# Mutating a helical minibinder against a Dokdonella winged helix domain

The binder covered a largely helical, arginine-rich surface on a winged helix-turn-helix domain-containing protein from Dokdonella. Among the charged side chains lay small patches of nonpolar and uncharged polar surface, with loops at the edges.

Target sequence: MRSPITYLFDDFRLDRSARELRRDGVPVTVPTRVFDCLLYLIENRERAVGRDELVAALWGRVDVSDAQLGQIVLRARRAIGDDGNDQRYIRTMPKFGYRWLA

Starting binder, 76 residues: QPPFTEEDREDFEMDIVELKELREQAEALQKLLEQMNPDDKEKRKKIEAQLKYIRREIKIFKEVLAEKAEAMRAAQ

The two are predicted to dock like this:
Amino acid sequence: MRSPITYLFDDFRLDRSARELRRDGVPVTVPTRVFDCLLYLIENRERAVGRDELVAALWGRVDVSDAQLGQIVLRARRAIGDDGNDQRYIRTMPKFGYRWLA
Amino acid sequence: QPPFTEEDREDFEMDIVELKELREQAEALQKLLEQMNPDDKEKRKKIEAQLKYIRREIKIFKEVLAEKAEAMRAAQ
Repeated sequence: MRSPITYLFDDFRLDRSARELRRDGVPVTVPTRVFDCLLYLIENRERAVGRDELVAALWGRVDVSDAQLGQIVLRARRAIGDDGNDQRYIRTMPKFGYRWLA
Repeated sequence: QPPFTEEDREDFEMDIVELKELREQAEALQKLLEQMNPDDKEKRKKIEAQLKYIRREIKIFKEVLAEKAEAMRAAQ
């Protein structure tokens, strides 16, 4: 039996079981792969997540370009009011991957 | 595996919509910058940083669209 898991940060709520992102109680619509990106980074927030690991988690395969991965991360940032300049929640780890900061 | 699962199609459609939106945002910020008082250095610097970020995002979206178009062509 799986416990309900909800992650809270600022005014956002990410519900693992419902696969739902909300801001101030209002649903935020995101593509499937964007939701999975947020969830994976949050669930592995104790460490940096490498590019190949994240690609495998999001696509189920390894031959995905850095540009395609970067695009999903950019969408994830936008969905939660982050940006690539300030990187409050998703930090780029140069030449390695990404990390959840909140 | 072919490049277009249902999730890949969802991503591709979002690529097109978001690229259009990013281009519109960049155009709006560029016009704002052209109309601003040149002596508002701090405000201009913030807008220039936003524009630089958005232009980098546009470049990434264009690269991904080109890659996906090439993959589609190769799969036929």

The binder's first helix brought acidic residues to target Arg33 and Arg75, while its second lay across target Ala67, Gln68, Gln71 and Leu74. Each design below was compared with the incumbent, the best design up to that point. All structures and binding outcomes here came from computational prediction, and none was measured experimentally.

## 1. p.Glu18Ser and p.Glu57Tyr

Binder Glu18, on the first helix, packed against target Arg75 and formed a salt bridge with it. Glu57, on the second, touched target Leu74 and paired with target Arg78. Replacing both reduced predicted binding. The design had no reliable docked pose; losing negative charge opposite arginines was a plausible cause, but the two mutations could not be separated.

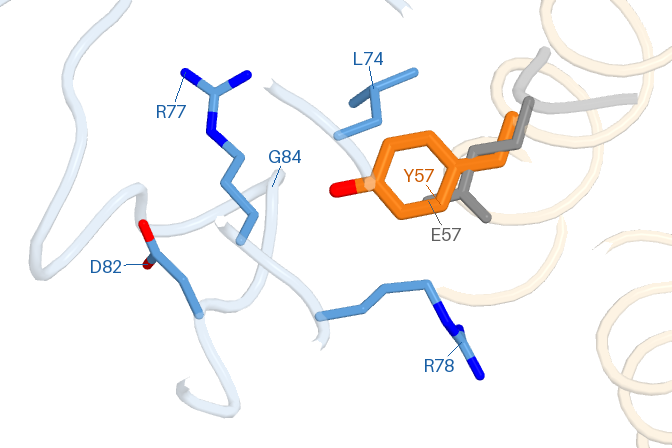
The p.Glu57Tyr site near target Leu74, Arg77 and Arg78, with the old side chain gray, the new one orange and target residues blue. Dashes in these pictures mark polar contacts in a single prediction; some don't hold up in repeat predictions, and the text doesn't count them.

## 2. p.Glu18Lys

This mutation reversed the charge of the binder's partner for target Arg75. It was computed to be unfavorable, and again the binder could not be placed with confidence. Lysine would both break the salt bridge and face a like charge, which suggested that position 18 needed an acid.

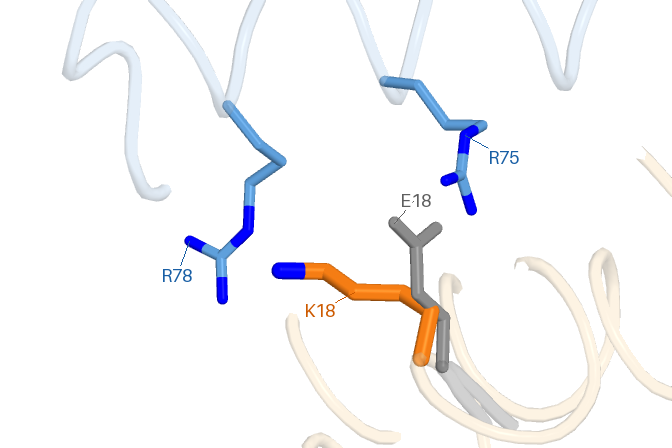
The p.Glu18Lys site with target Arg75 and Arg78.

## 3. p.Asp11Gln and p.Leu22Gln

On the first helix, binder Asp11 formed a salt bridge with target Arg33 and a backbone hydrogen bond with target Arg75, while Leu22 only grazed target Arg78. The pair produced a large predicted loss, with no trustworthy pose. Neutralizing Asp11 seemed the likelier cause given its contacts, although Leu22 could also have mattered to the binder's fold.

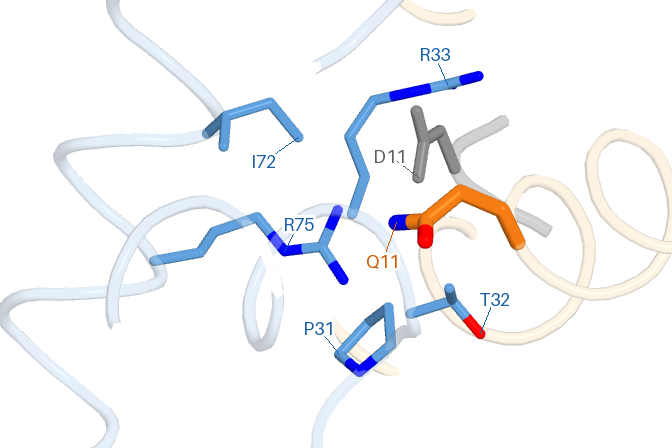
The p.Asp11Gln site with target Pro31, Thr32, Arg33, Ile72 and Arg75.

## 4. p.Gln30Lys

Binder Gln30, further along the first helix, made no persistent contact with the target. Predicted binding was essentially unchanged. The lysine also stayed clear, so its charge was presumably too remote from the arginines to matter.

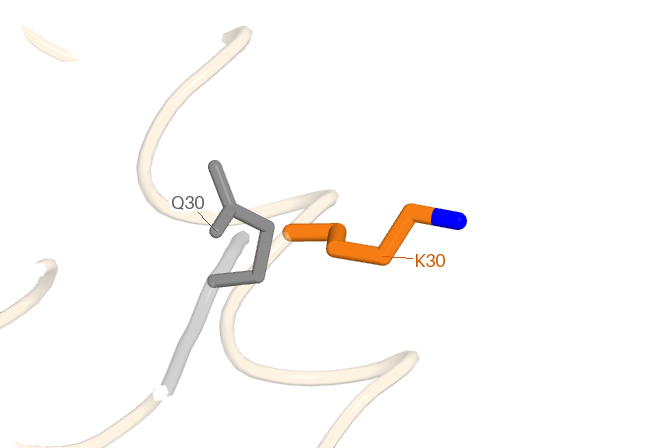
The p.Gln30Lys site, with no target residue near enough to draw.

## 5. p.Ile54Leu

Binder Ile54 sat on the second helix, outside the interface. Swapping it for its isomer was computed to be about neutral. Leucine kept the same hydrophobic bulk and likewise found no lasting partner on the target, so the starting design remained the incumbent.

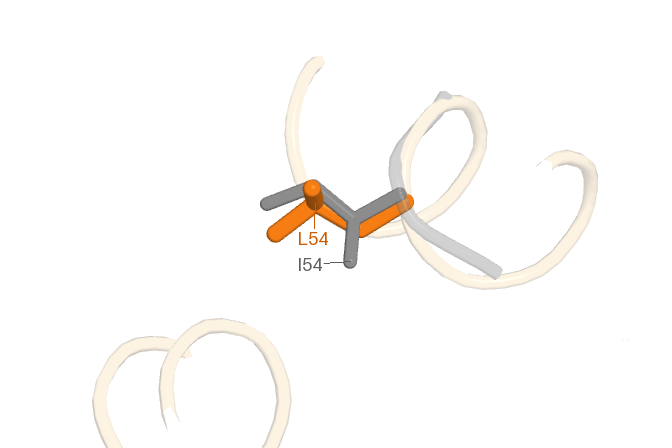
The p.Ile54Leu site, with the old binder overlaid on the new pose and no target residue in range.

## 6. p.Asp15Gly

Binder Asp15, on the first helix, hydrogen-bonded to target Gln71 and formed a salt bridge with target Arg75. Removing its side chain gave a large predicted gain, and this design became the incumbent.

Gly15 merely brushed Arg75, which now formed a salt bridge with binder Asp11, while binder Glu7 lost its contacts around target Arg33. Glycine usually destabilizes a helix, and the contacts alone did not explain the gain. Perhaps the aspartate had crowded Arg75, and its removal let the helix settle differently.

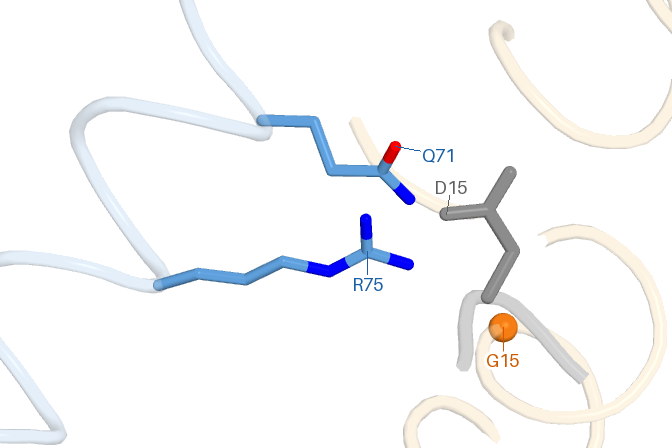
The p.Asp15Gly site with target Gln71 and Arg75.

## 7. p.Glu57Ala

Binder Glu57 lay against target Leu74 and was paired with target Arg78. With alanine there, predicted binding improved, and the mutation was carried forward.

Ala57 kept the Leu74 contact without the salt bridge. Elsewhere, binder Glu7 and Asp8 regained salt bridges to target Arg33, while Asp11 lost the one to Arg75. A small, helix-favoring, nonpolar residue may have suited the leucine better than a carboxylate. The result also argued against blaming the first design's predicted loss on the missing Glu57 charge.

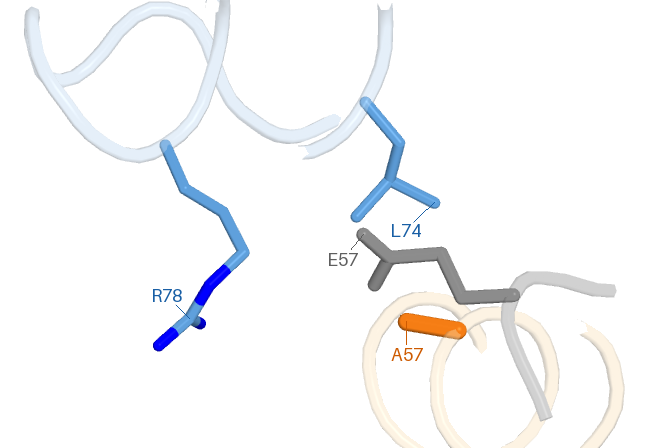
The p.Glu57Ala site with target Leu74 and Arg78.

## 8. p.Glu7Leu

Near the start of the first helix, binder Glu7 touched target Thr32 and paired with target Arg33, but also sat close to the like charge of target Asp36. The mutation was computed to be unfavorable. Leu7 packed against Thr32 and Arg33, yet removing the repulsion apparently did not compensate for putting an uncharged, hydrophobic group in this polar site.

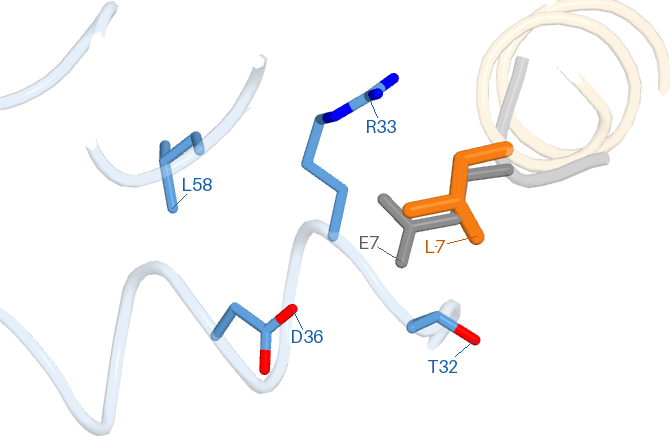
The p.Glu7Leu site with target Thr32, Arg33, Asp36 and Leu58.

## 9. p.Glu18Ala and p.Phe61Leu

In the incumbent, binder Glu18 bridged target Arg75 and Arg78, and Phe61 on the second helix packed against target Gln71, Leu74 and Arg75. Predicted binding fell sharply when both were trimmed, and no dependable pose emerged. This fitted the earlier Glu18 replacements. Losing the broad aromatic face may have contributed, but Phe61 was never mutated alone.

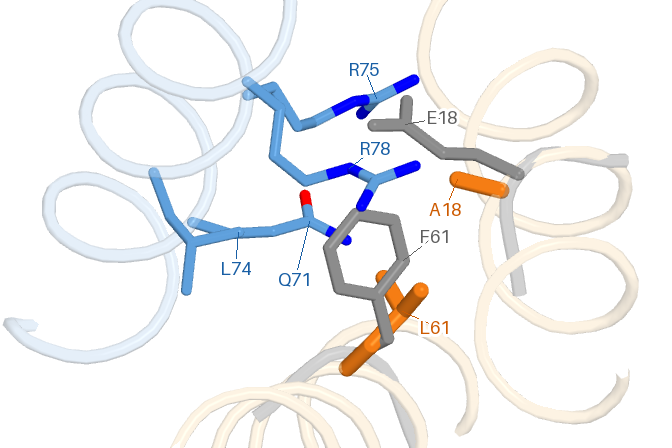
The p.Phe61Leu and p.Glu18Ala variant overlaid on the earlier design's pose, with target Gln71, Leu74, Arg75 and Arg78.

## 10. p.Thr5Asp

Binder Thr5, in the loop before the first helix, made only glancing contact with target Arg33. The outcome was a large predicted loss.

Asp5 did form a salt bridge with Arg33, but binder Glu18, Leu22 and Gln25 all lost their contacts with target Arg78. The new attraction may have pulled the helix toward one end of the site at the expense of the other.

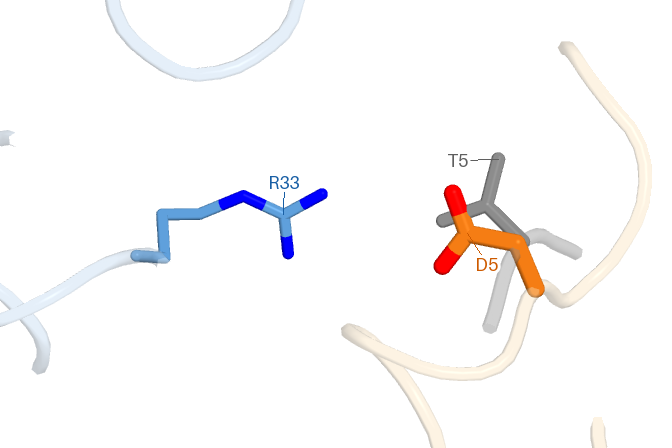
The p.Thr5Asp site with target Arg33.

## 11. p.Glu7Lys and p.Met14Leu

Binder Glu7 lay beside target Thr32, Arg33 and Asp36, and Met14, on the same helix, rested on target Thr29, Val30 and Pro31. Together the mutations were computed to be strongly unfavorable.

Lys7 gained a salt bridge with Asp36 but put positive charge against Arg33, and Leu14 reached only Pro31. Binder Leu22 and Gln25 again let go of target Arg78. Either mutation could have been responsible, although both replacements of Glu7 had now accompanied predicted losses.

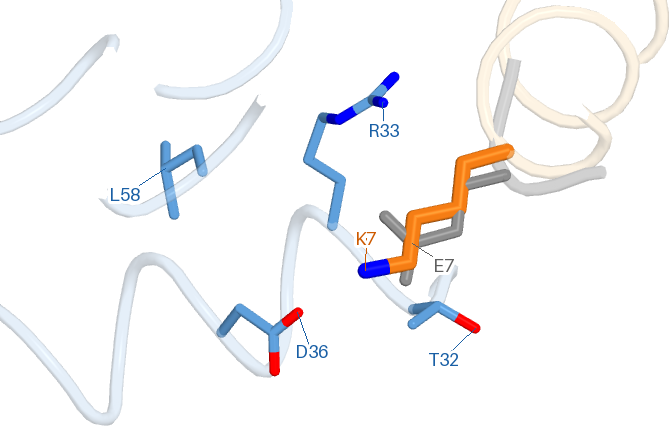
The p.Glu7Lys site with target Thr32, Arg33, Asp36 and Leu58.

## 12. p.Glu10Arg

Binder Glu10, on the first helix, packed against target Pro31 and Thr32 and hydrogen-bonded to the threonine's backbone and side chain. Arginine here greatly reduced predicted binding.

Arg10 held no stable contact, and binder Asp8 and Asp11 lost their salt bridges to target Arg33. The carboxylate had probably anchored this end of the helix by accepting hydrogen bonds, which arginine's guanidinium group could not do.

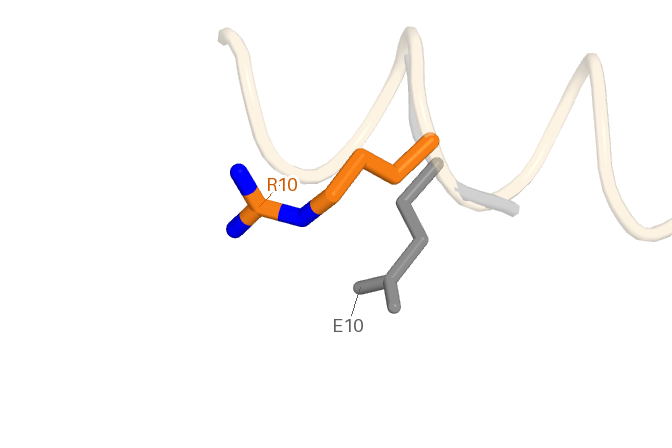
The p.Glu10Arg site, with the old binder overlaid on the new pose and no target residue close enough to show.

## 13. p.Met14Ser

Here the binder methionine lying on target Thr29, Val30 and Pro31 was mutated alone. The change was computed to be favorable and entered the incumbent.

Ser14 gave up that packing and hydrogen-bonded to target Arg75, through both side-chain and backbone interactions. A small polar residue apparently served better by engaging the arginine than methionine had by reaching the loop, an option that leucine's side chain had lacked.

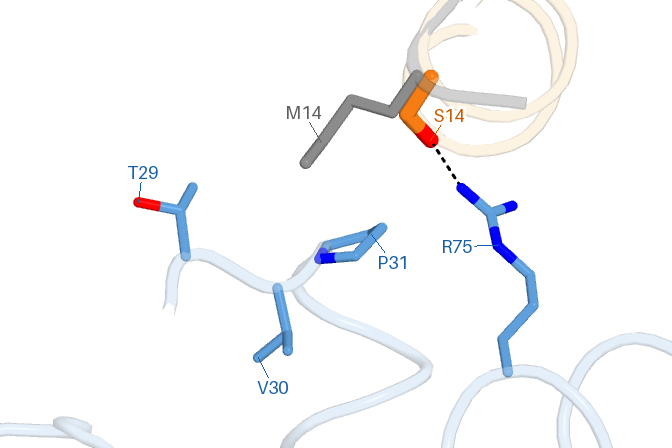
The p.Met14Ser site with target Thr29, Val30, Pro31 and Arg75.

## 14. p.Gln25Glu and p.Ile60Leu

Binder Gln25, on the first helix, hydrogen-bonded to target Arg78, and Ile60, on the second, packed against target Gln71. The pair yielded a predicted gain, and both were kept.

Glu25 turned the hydrogen bond into a salt bridge, while Leu60 touched target Ala67 as well as Gln71. Better charge pairing or better packing could each have explained the gain.

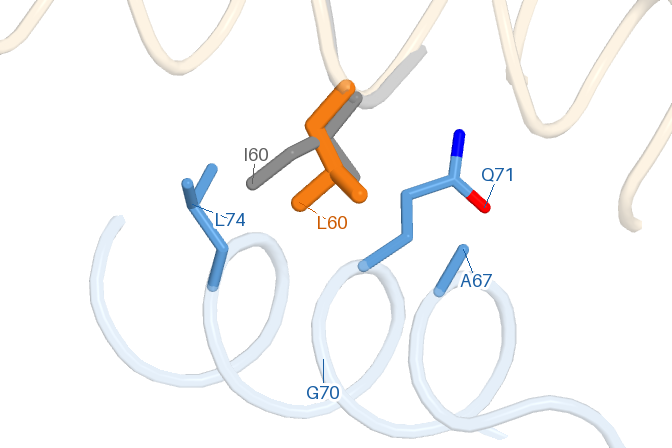
The p.Ile60Leu site with target Ala67, Gly70, Gln71 and Leu74.

## 15. p.Asp11Glu

This mutation lengthened the binder acid that paired with target Arg33 and made a backbone hydrogen bond with target Arg75. Predicted binding hardly moved, and the incumbent retained Asp11.

Glu11 preserved both interactions and added packing against target Arg33 and Ile72, while binder Glu7 lost its salt bridge. Read alongside the earlier glutamine design, this suggested that charge mattered more than length at position 11.

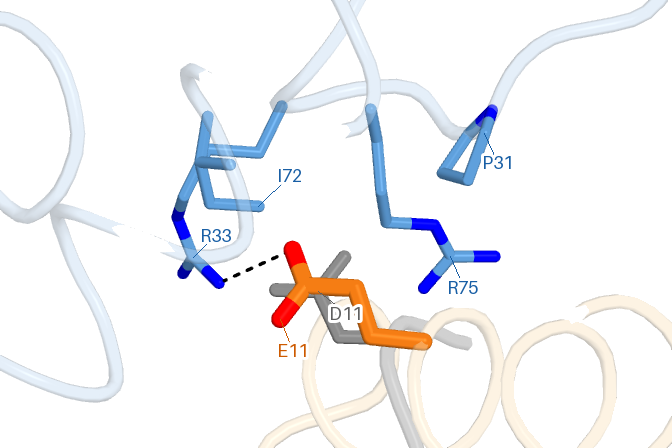
The p.Asp11Glu site with target Pro31, Arg33, Ile72 and Arg75.

## 16. p.Glu25Ser

Binder Glu25 formed a salt bridge with target Arg78. Shortening it to serine brought neither a clear predicted gain nor a loss, so the incumbent stood.

Ser25 no longer held the target, and binder Glu18 gained packing against Arg78. The Glu25 salt bridge therefore looked dispensable, pointing indirectly to Leu60 as the more useful half of the earlier pair.

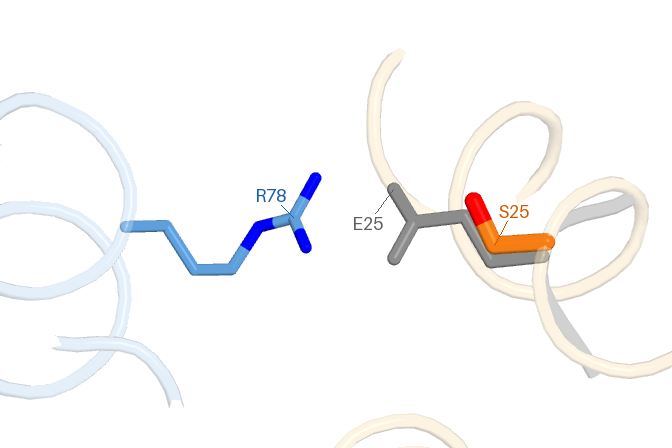
The p.Glu25Ser site with target Arg78.

## What the predictions favored

The best design was design 14, carrying p.Met14Ser, p.Asp15Gly, p.Gln25Glu, p.Glu57Ala and p.Ile60Leu. Its predicted binding was much improved over the start, and its interface was modelled with confidence.

Final sequence: QPPFTEEDREDFESGIVELKELREEAEALQKLLEQMNPDDKEKRKKIEAQLKYIRRAIKLFKEVLAEKAEAMRAAQ

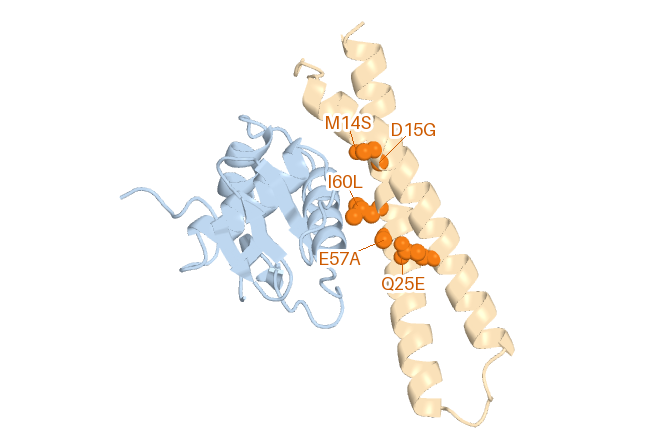
The final complex, with the target pale blue, the binder pale orange and side chains that differ from the start as orange spheres.

On the binder's first helix, the predictions favored well-placed acids: Glu10 at target Thr32, Glu7 and either Asp11 or Glu11 at target Arg33, and Glu18 between target Arg75 and Arg78. Close to Arg75 they preferred small residues, with serine at binder position 14 and glycine at 15. On the second helix, nonpolar Ala57, Leu60, Phe61 and Val64 covered the target's stretch from Ala67 to Arg75, although only position 57 was changed on its own. Binder positions 25, 30 and 54 tolerated the substitutions tried.

The predictions argued against positive charge at binder positions 10 and 18, and probably 7, and against stripping the acid from 7, 18 and probably 11. They also argued against adding acids wherever an arginine was within reach: a new salt bridge from position 5 came with a large predicted loss, whereas giving up those at 15 and 57 improved predicted binding.